The target is an IclR-ED domain-containing protein from Hydrogenophaga sp.

Target sequence: MLRALVEATVESAAYHVRQGRDRLCLYRVDSPHPVRDHARVGDLLPLGKGAGGRVLVAFDPELSEWERRDRVHYARVRADGYEALVGDRHSEIAGISVPVFRKTGELAAALTLTMPAHRYDERYVKNVLAAARELGSQLP

Starting nanobody, numbered sequentially along the chain: DVQLQESGGGLVQAGGSLRLSCAASGSIDDILLIGWWRQAPGKEREFVARILLGVYTYLADSVKGRFTISIDSAENTLALQMNRLKPEDTAVYYCFAFDDRRYWGQGTQVTVSS

A model of the two together, with the target as the first chain:
């Protein structure tokens, strides 16, 4: 699934889960572009920064403490059903992230597409949403 | 392009109910994000409710417990059931969908008299 998303957008895709106070990148497929986001599998990144971290905070009821730090923002993310950020974590990086839900409705992960800010394209939100639907349907 | 058309607005007494419908071009089941926003006179447009990925509902705090959002696949419509209406619910209600961009209906007026 991540490879199909990267093929369609030519940008990097990552699958992040919450681990304590951080997000953990479990799976990643890199963009073939030489100029790309270089985060790696196994990286631990702070919750509350970047599109993936913000999706985890917005949709995980166990992260209400972090949610309270910026309630208006996270309410918007929940209303939109996704997060798209240009320059939040790094000024030259953009990200689009969507929630991946288990069949039970429980949040499993955040699926994130990352790219240099100058290649940001809001049309990719549809690709990420479609990939998240497919992934969620395949989870046990 | 997605085309959206609202219906079901009108005048109702406080405490009453209305059901809004939104007809979509193409199959509504293929729309990944669809919902309702509203705009009261002199105010900014505000979120009411949406369905994500065909199944995940989310409603604004101001309408939780009073409003229900659903898809009617047989009629190919999005519905908003509004119960225990209050004068503060008076607004133009817009259907919206996201595909390659955001699409908006023309709106339907809901007026709740005290």
């Amino acid at each position: 699934m991540l490879r199909a998303l990267v093929e369609a957008t030519v940008e990097s895709a990552a699958y992040h889960v919450r681990q304590g106070r951080d997000r953990l990148c479990l799976y990643r497929v890199d963009s073939p572009h030489p100029v790309r986001d270089h985060a790696r599998v196994g990286d631990l990144l702070p919750l509350g920064k970047g599109a993936g971290g913000r999706v985890l905070v917005a949709f995980d009821p166990e992260l209400s403490e972090w949610e309270r730090r910026d309630r208006v923002h996270y309410a918007r993310v929940r209303a939109d059903g996704y997060e798209a950020l240009v320059g939040d974590r790094h000024s030259e990086i953009a990200g689009i992230s969507v929630p991946v839900f288990r069949k039970t409705g429980e949040l499993a992960a955040a699926l994130t597409l990352t790219m240099p800010a100058h290649r940001y394209d809001e049309r990719y939100v549809k690709n990420v949403l479609a990939a998240a639907r497919e992934l969620g349907s395949q989870l046990p | 392009d997605v085309q959206l058309q609202e219906s079901g607005g009108g005048l109702v007494q406080a405490g009453g109910s209305l059901r809004l419908s939104c007809a979509a071009s193409g199959s509504i089941d293929d729309i990944l994000l669809i919902g309702w926003w509203r705009q009261a006179p002199g105010k900014e447009r505000e979120f009411v409710a949406r369905i994500l990925l065909g199944v995940y509902t989310y409603l604004a705090d101001s309408v939780k417990g009073r409003f229900t959002i659903s898809i009617d696949s047989a009629e190919n419509t999005l519905a908003l059931q509004m119960n225990r209406l209050k004068p503060e619910d008076t607004a133009v209600y817009y259907c919206f969908a996201f595909d390659d961009r955001r699409y908006w209906g023309q709106g339907t007026q809901v007026t709740v008299s005290s």

Every structure and every outcome we discuss is a computational prediction, not a measurement.

We begin with D99Q+R102V, both in the binder's CDR3. D99 forms a salt bridge with the target's K126, while the binder's R102 pairs with target E122 and hydrogen-bonds to Y82. With D99Q+R102V, the predicted hold of the binder on the target loosens. The model cannot place this variant reliably. Removing both charges may be the reason, though we cannot tell which matters. The starting design remains the running best.

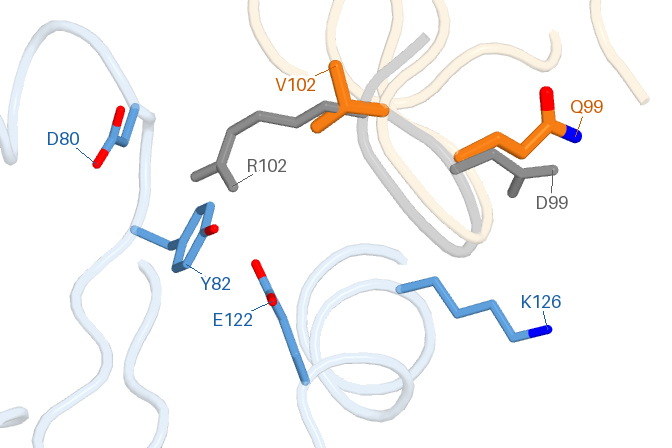
D99Q+R102V near target Y82, E122 and K126, with old side chains gray, new ones orange and target residues blue. The close-ups each come from a single predicted structure, whose polar contacts are dashed; some don't hold up in repeat predictions, and the text doesn't count them.

Now to CDR2, with L52A+Y56V. L52 rests against the target's G81, and Y56 lies on target F101 and hydrogen-bonds to the backbone of target R102. After L52A+Y56V, the binder is predicted to bind more loosely. No dependable pose emerges, but both side chains shrink, so perhaps too little is left to cover this nonpolar patch.

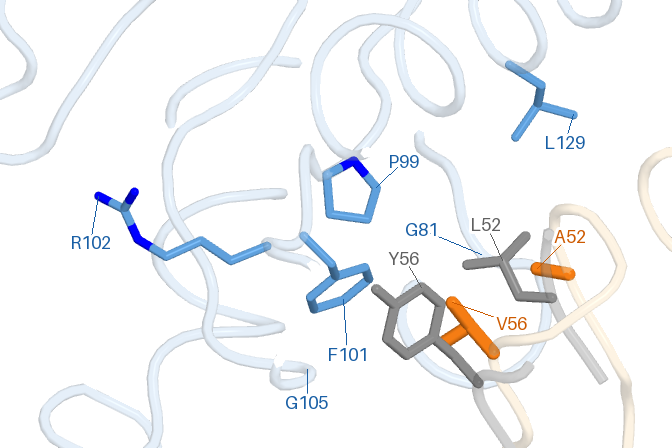
L52A+Y56V beside target G81, P99, F101 and R102.

Next comes D29L+L32F+D99L. In CDR1, D29 grazes the target's R133, and L32 sits on the helix bearing L129, A130 and R133. D99 has its salt bridge to K126. In this variant, the binder's modelled hold on the target is stronger. F32 keeps the leucine's partners and also reaches K126, while L29 and L99 only brush the target. Binder F98 picks up target L129 as binder L53 lets go of it, and binder R50 loses a hydrogen bond to A79. The broader ring at 32 may help, though no substitution is isolated; evidently the design can do without the K126 salt bridge. All three carry forward in the running best.

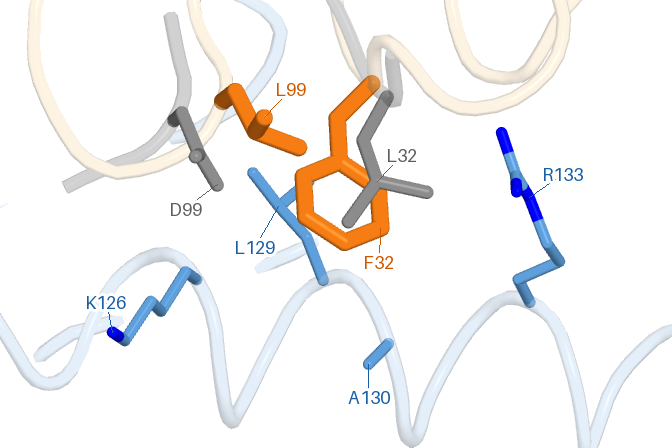
L32F+D99L against target K126, L129, A130 and R133.

Consider L33M+R50G. L33, in CDR1, touches the target's D80, and R50, in CDR2, leans on A79 and hydrogen-bonds to the backbone of R78. With L33M+R50G, the computed hold loosens sharply. We have no trustworthy structure, but glycine offers no side chain to replace either of the arginine's contacts, which is a plausible cost.

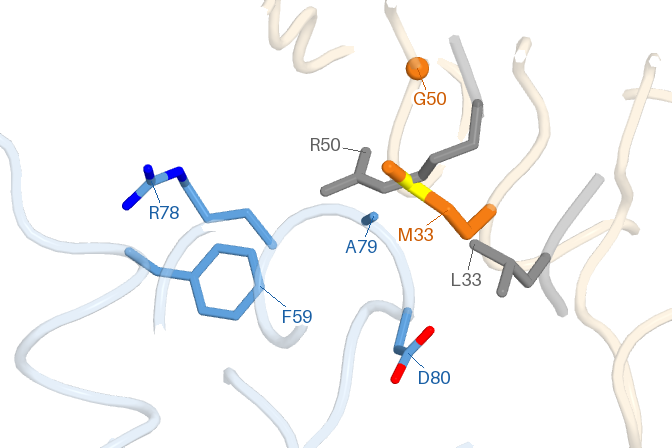
L33M+R50G near target R78, A79 and D80.

F32W+L33K changes the ring lying along the target's K126-to-R133 stretch and the leucine next to D80. After F32W+L33K, the binder is expected to bind more loosely. Lysine beside an aspartate looks attractive on paper, yet the docking is too uncertain to show such a pair. Tryptophan may be too bulky, or the charge poorly accommodated.

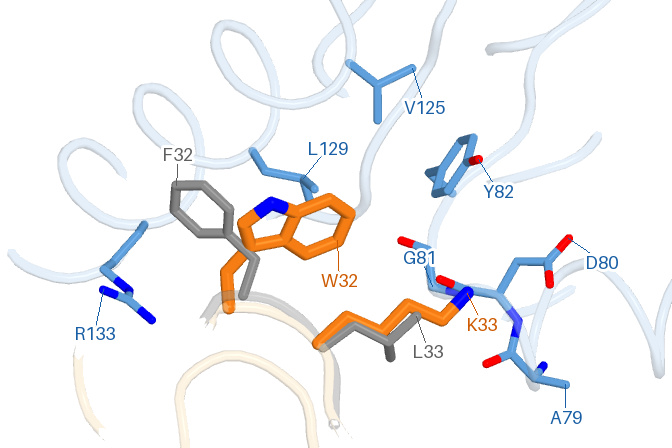
F32W+L33K laid onto the earlier design's pose, near target D80, L129 and R133.

Take L29W+Y56I. L29 has only a glancing contact with the target's R133, and Y56 lies against F101. In the L29W+Y56I variant, the binder's predicted hold is far weaker, and its placement is unclear. Like valine earlier, isoleucine puts a branched side chain where a flat ring was, so the target's F101 may prefer an aromatic partner here.

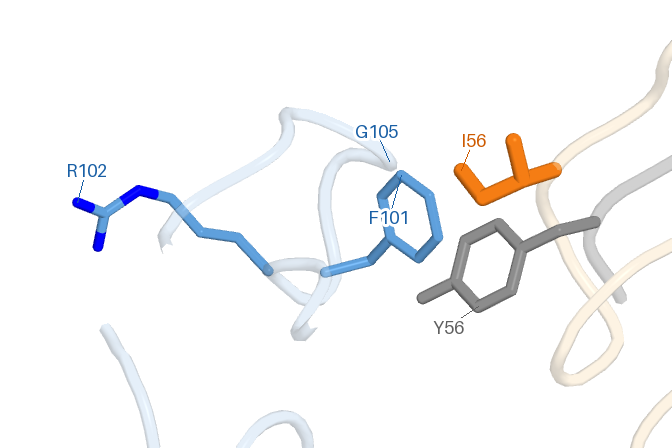
Y56I beside target F101, R102 and G105.

In L33P+R102W, the binder gives up the leucine touching target D80 and the arginine bonded to target Y82. With this pair, the expected hold on the target loosens greatly. There is no reliable pose to inspect. Proline could distort CDR1, and tryptophan lacks the arginine's charge and flexibility; either could be responsible.

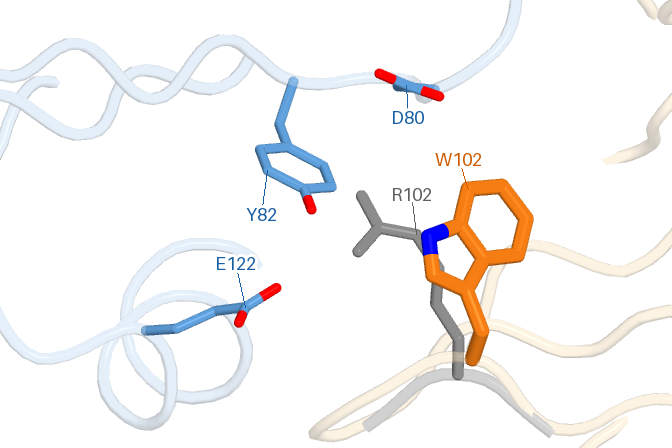
R102W laid onto the earlier design's pose, near target D80, Y82 and E122.

The next candidate is D30G+Y56F. D30, in CDR1, skims the target's R133, and Y56 rests on F101. After D30G+Y56F, the binder is predicted to bind much more loosely, with no settled position on the target. The known contacts do not explain so large a drop, since the ring at 56 survives. Glycine might make CDR1 too flexible.

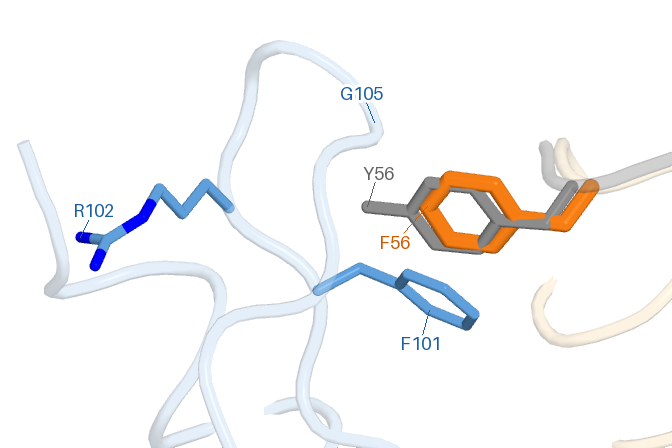
Y56F beside target F101, R102 and G105.

Now F32T+L52I. F32 covers the target's K126, L129, A130 and R133, and L52 meets G81. In the F32T+L52I variant, the modelled hold is much weaker. The geometry is unresolved, but a small polar threonine probably cannot cover the helix as phenylalanine does. The altered branching at 52 may contribute too.

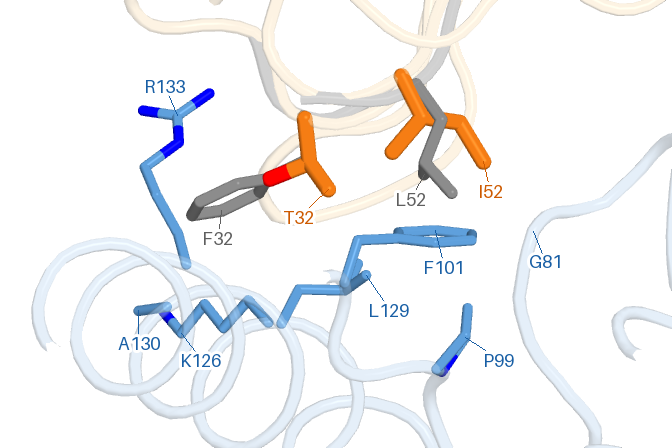
F32T+L52I laid onto the earlier design's pose, near target G81, F101, L129 and R133.

We turn to R50H+L52F. R50 contacts the target's A79 and the backbone of R78, while L52 rests on G81 alone. With R50H+L52F, the predicted hold tightens dramatically. F52 now reaches into a hydrophobic pocket formed by target F59, G81, P99, F101 and L129. H50 stays on A79 and hydrogen-bonds to the backbones of both R78 and A79. Elsewhere on the binder, L53 and V55 settle onto F101, D30 gains a backbone hydrogen bond with R133, and L33 leaves D80. Filling the pocket is an appealing explanation, but the compact histidine may share the credit. This becomes the running best.

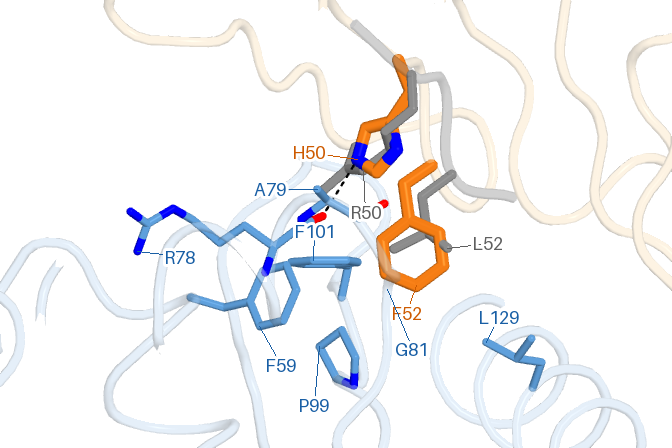
R50H+L52F among target F59, R78, A79, G81, P99, F101 and L129.

F32N+F52Y alters the ring on the target's helix around L129 and the ring in the pocket by F59. After F32N+F52Y, the binder is expected to bind far more loosely. N32 hydrogen-bonds to target R133 but abandons the packing along the helix. Y52 hydrogen-bonds to the backbone of G81 but loses F59, and binder L53 slips off F101. The lesson seems to be that new hydrogen bonds need not repay lost nonpolar contact.

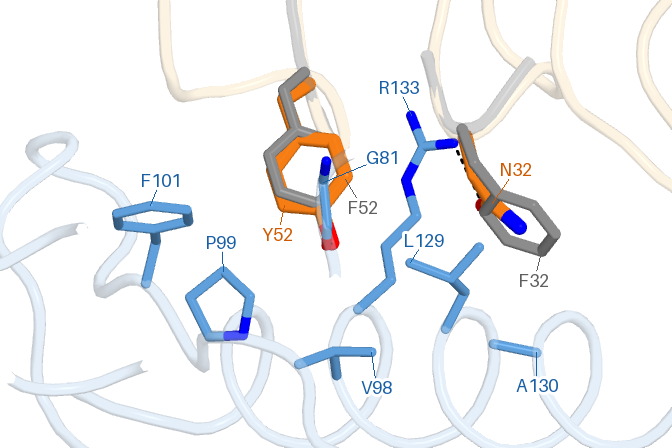
F32N+F52Y near target G81, P99, F101, L129 and R133.

Next is Y56K+F98E+L99F. Y56 now touches the target's F59 as well as F101. In CDR3, F98 covers target V125 and L129, and L99 hardly reaches K126. In this variant, the computed hold is far weaker, and no convincing complex forms. Two aromatic rings facing hydrophobic surface have become charged side chains, which are probably costly to bury there.

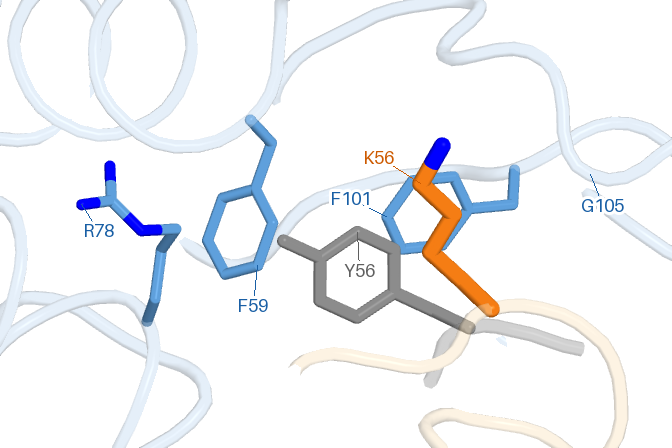
Y56K near target F59, R78, F101 and G105.

Then we have L53I+R102W. L53, in CDR2, contacts the target's F101 and R133, and the binder's R102 engages target Y82 and E122. With L53I+R102W, the predicted hold loosens severely, and the pose is in doubt. Each candidate that replaces this arginine has fared worse, suggesting that its polar contacts matter, although it never changes alone.

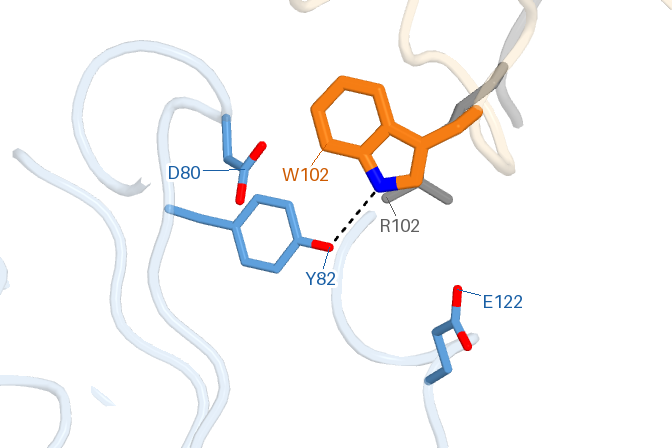
R102W near target D80, Y82 and E122.

Consider L29W+L53F. L29 is still just within reach of the target's R133, and L53 lies between F101 and R133. After L29W+L53F, the binder is predicted to bind more tightly. F53 keeps those neighbors and adds L129 and A132, apparently bridging the target's strand and helix. W29 makes a backbone hydrogen bond with R133. Binder L33 gains L129, while F32 loses K126 and H50 loses its bond to A79. The wider coverage at 53 may be the main benefit, and W29 proves tolerable here, pointing suspicion at Y56I in the earlier pairing. Both substitutions join the running best.

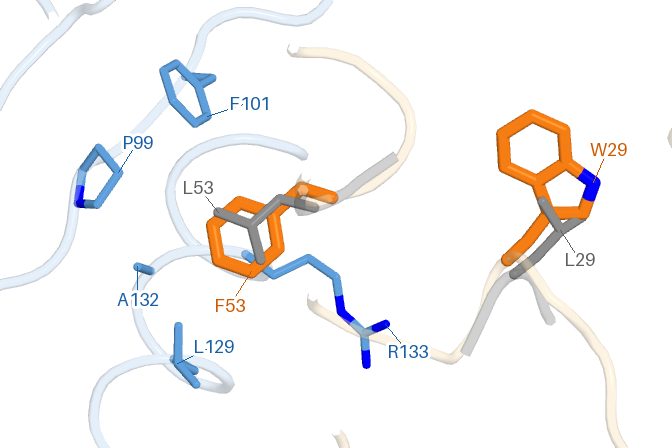
L29W+L53F beside target F101, L129, A132 and R133.

Now F52L+Y56F. F52 occupies the target's pocket from F59 to L129, and Y56 lies on F59 and F101. In the F52L+Y56F variant, the binder's predicted hold is essentially unchanged. L52 retains F59, G81 and F101 but no longer reaches P99 or L129, and binder L33 also leaves L129. F56 keeps the tyrosine's partners, so the hydroxyl looks dispensable. With H50 and F53 present, leucine seems sufficient at 52, which cautions against crediting L52F alone for the earlier gain. The running best stays as it is.

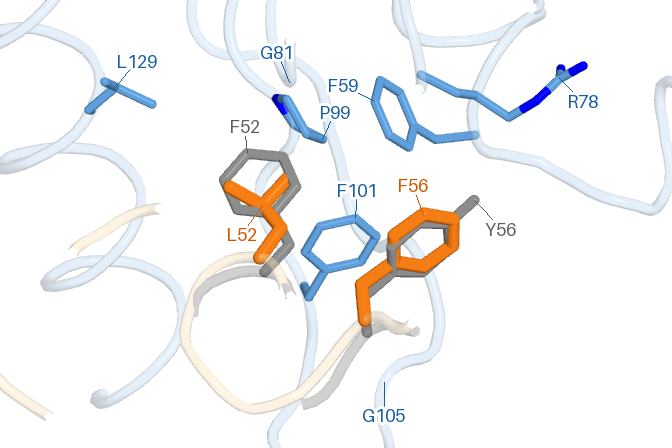
F52L+Y56F among target F59, G81, P99, F101 and L129.

We come to H50L+D100E. H50 rests on the target's A79 and hydrogen-bonds to the backbone of R78, while D100, in CDR3, lightly touches K126. With H50L+D100E, the expected hold loosens markedly. No firm pose is available, but leucine, like glycine before it, cannot offer the side-chain hydrogen bond that arginine and histidine both make. That seems a likelier cause than the modest change at 100.

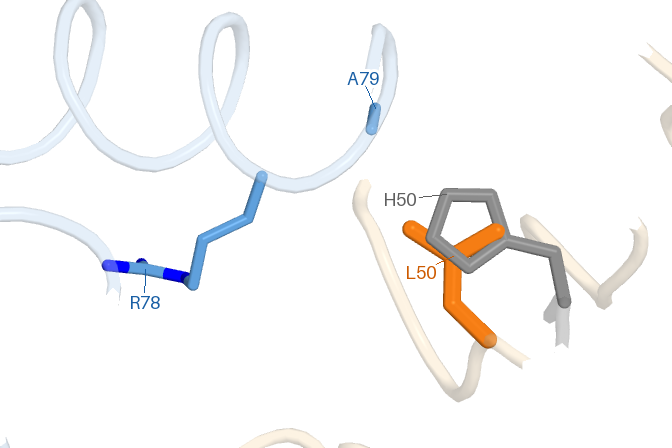
H50L beside target R78 and A79.

The best design overall therefore carries D29W+L32F+R50H+L52F+L53F+D99L. It is predicted to bind far more tightly than the starting nanobody, and its modelled interface is well defined.

Its sequence is: DVQLQESGGGLVQAGGSLRLSCAASGSIWDIFLIGWWRQAPGKEREFVAHIFFGVYTYLADSVKGRFTISIDSAENTLALQMNRLKPEDTAVYYCFAFLDRRYWGQGTQVTVSS

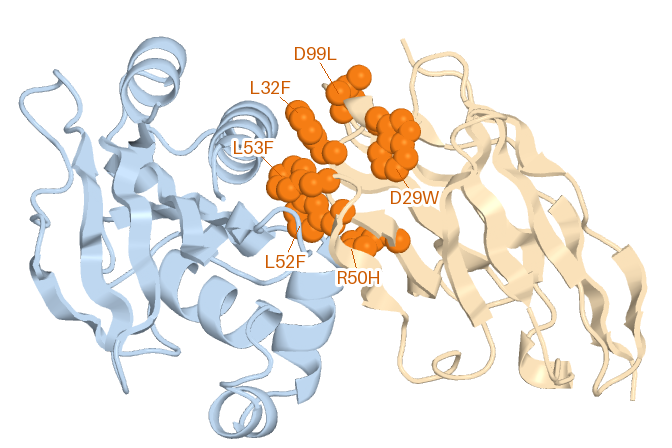
The whole final complex, with the target pale blue, the binder pale orange and side chains differing from the start as orange spheres.

So what does this target want? The predictions favor broad hydrophobic coverage of its F59, P99, F101 and the helix face from V125 to R133. On the binder, that means phenylalanine at 32, 53 and 98, phenylalanine or leucine at 52, and an aromatic ring at 56. Around that core, they favor a hydrogen-bond donor such as histidine at 50 for the backbone of target R78, and arginine at 102 for target Y82 and E122. Binder F47 and Y58 stay against the target's R78–A79 stretch, though neither is varied, and positions 29 and 30 hold R133 through backbone hydrogen bonds. A salt bridge to K126 appears optional.

The predictions argue against small, polar or charged replacements in the hydrophobic core, branched side chains at 56, and loss of the polar contacts at 50 and 102. Because the substitutions always arrive in groups, each of these preferences remains an inference.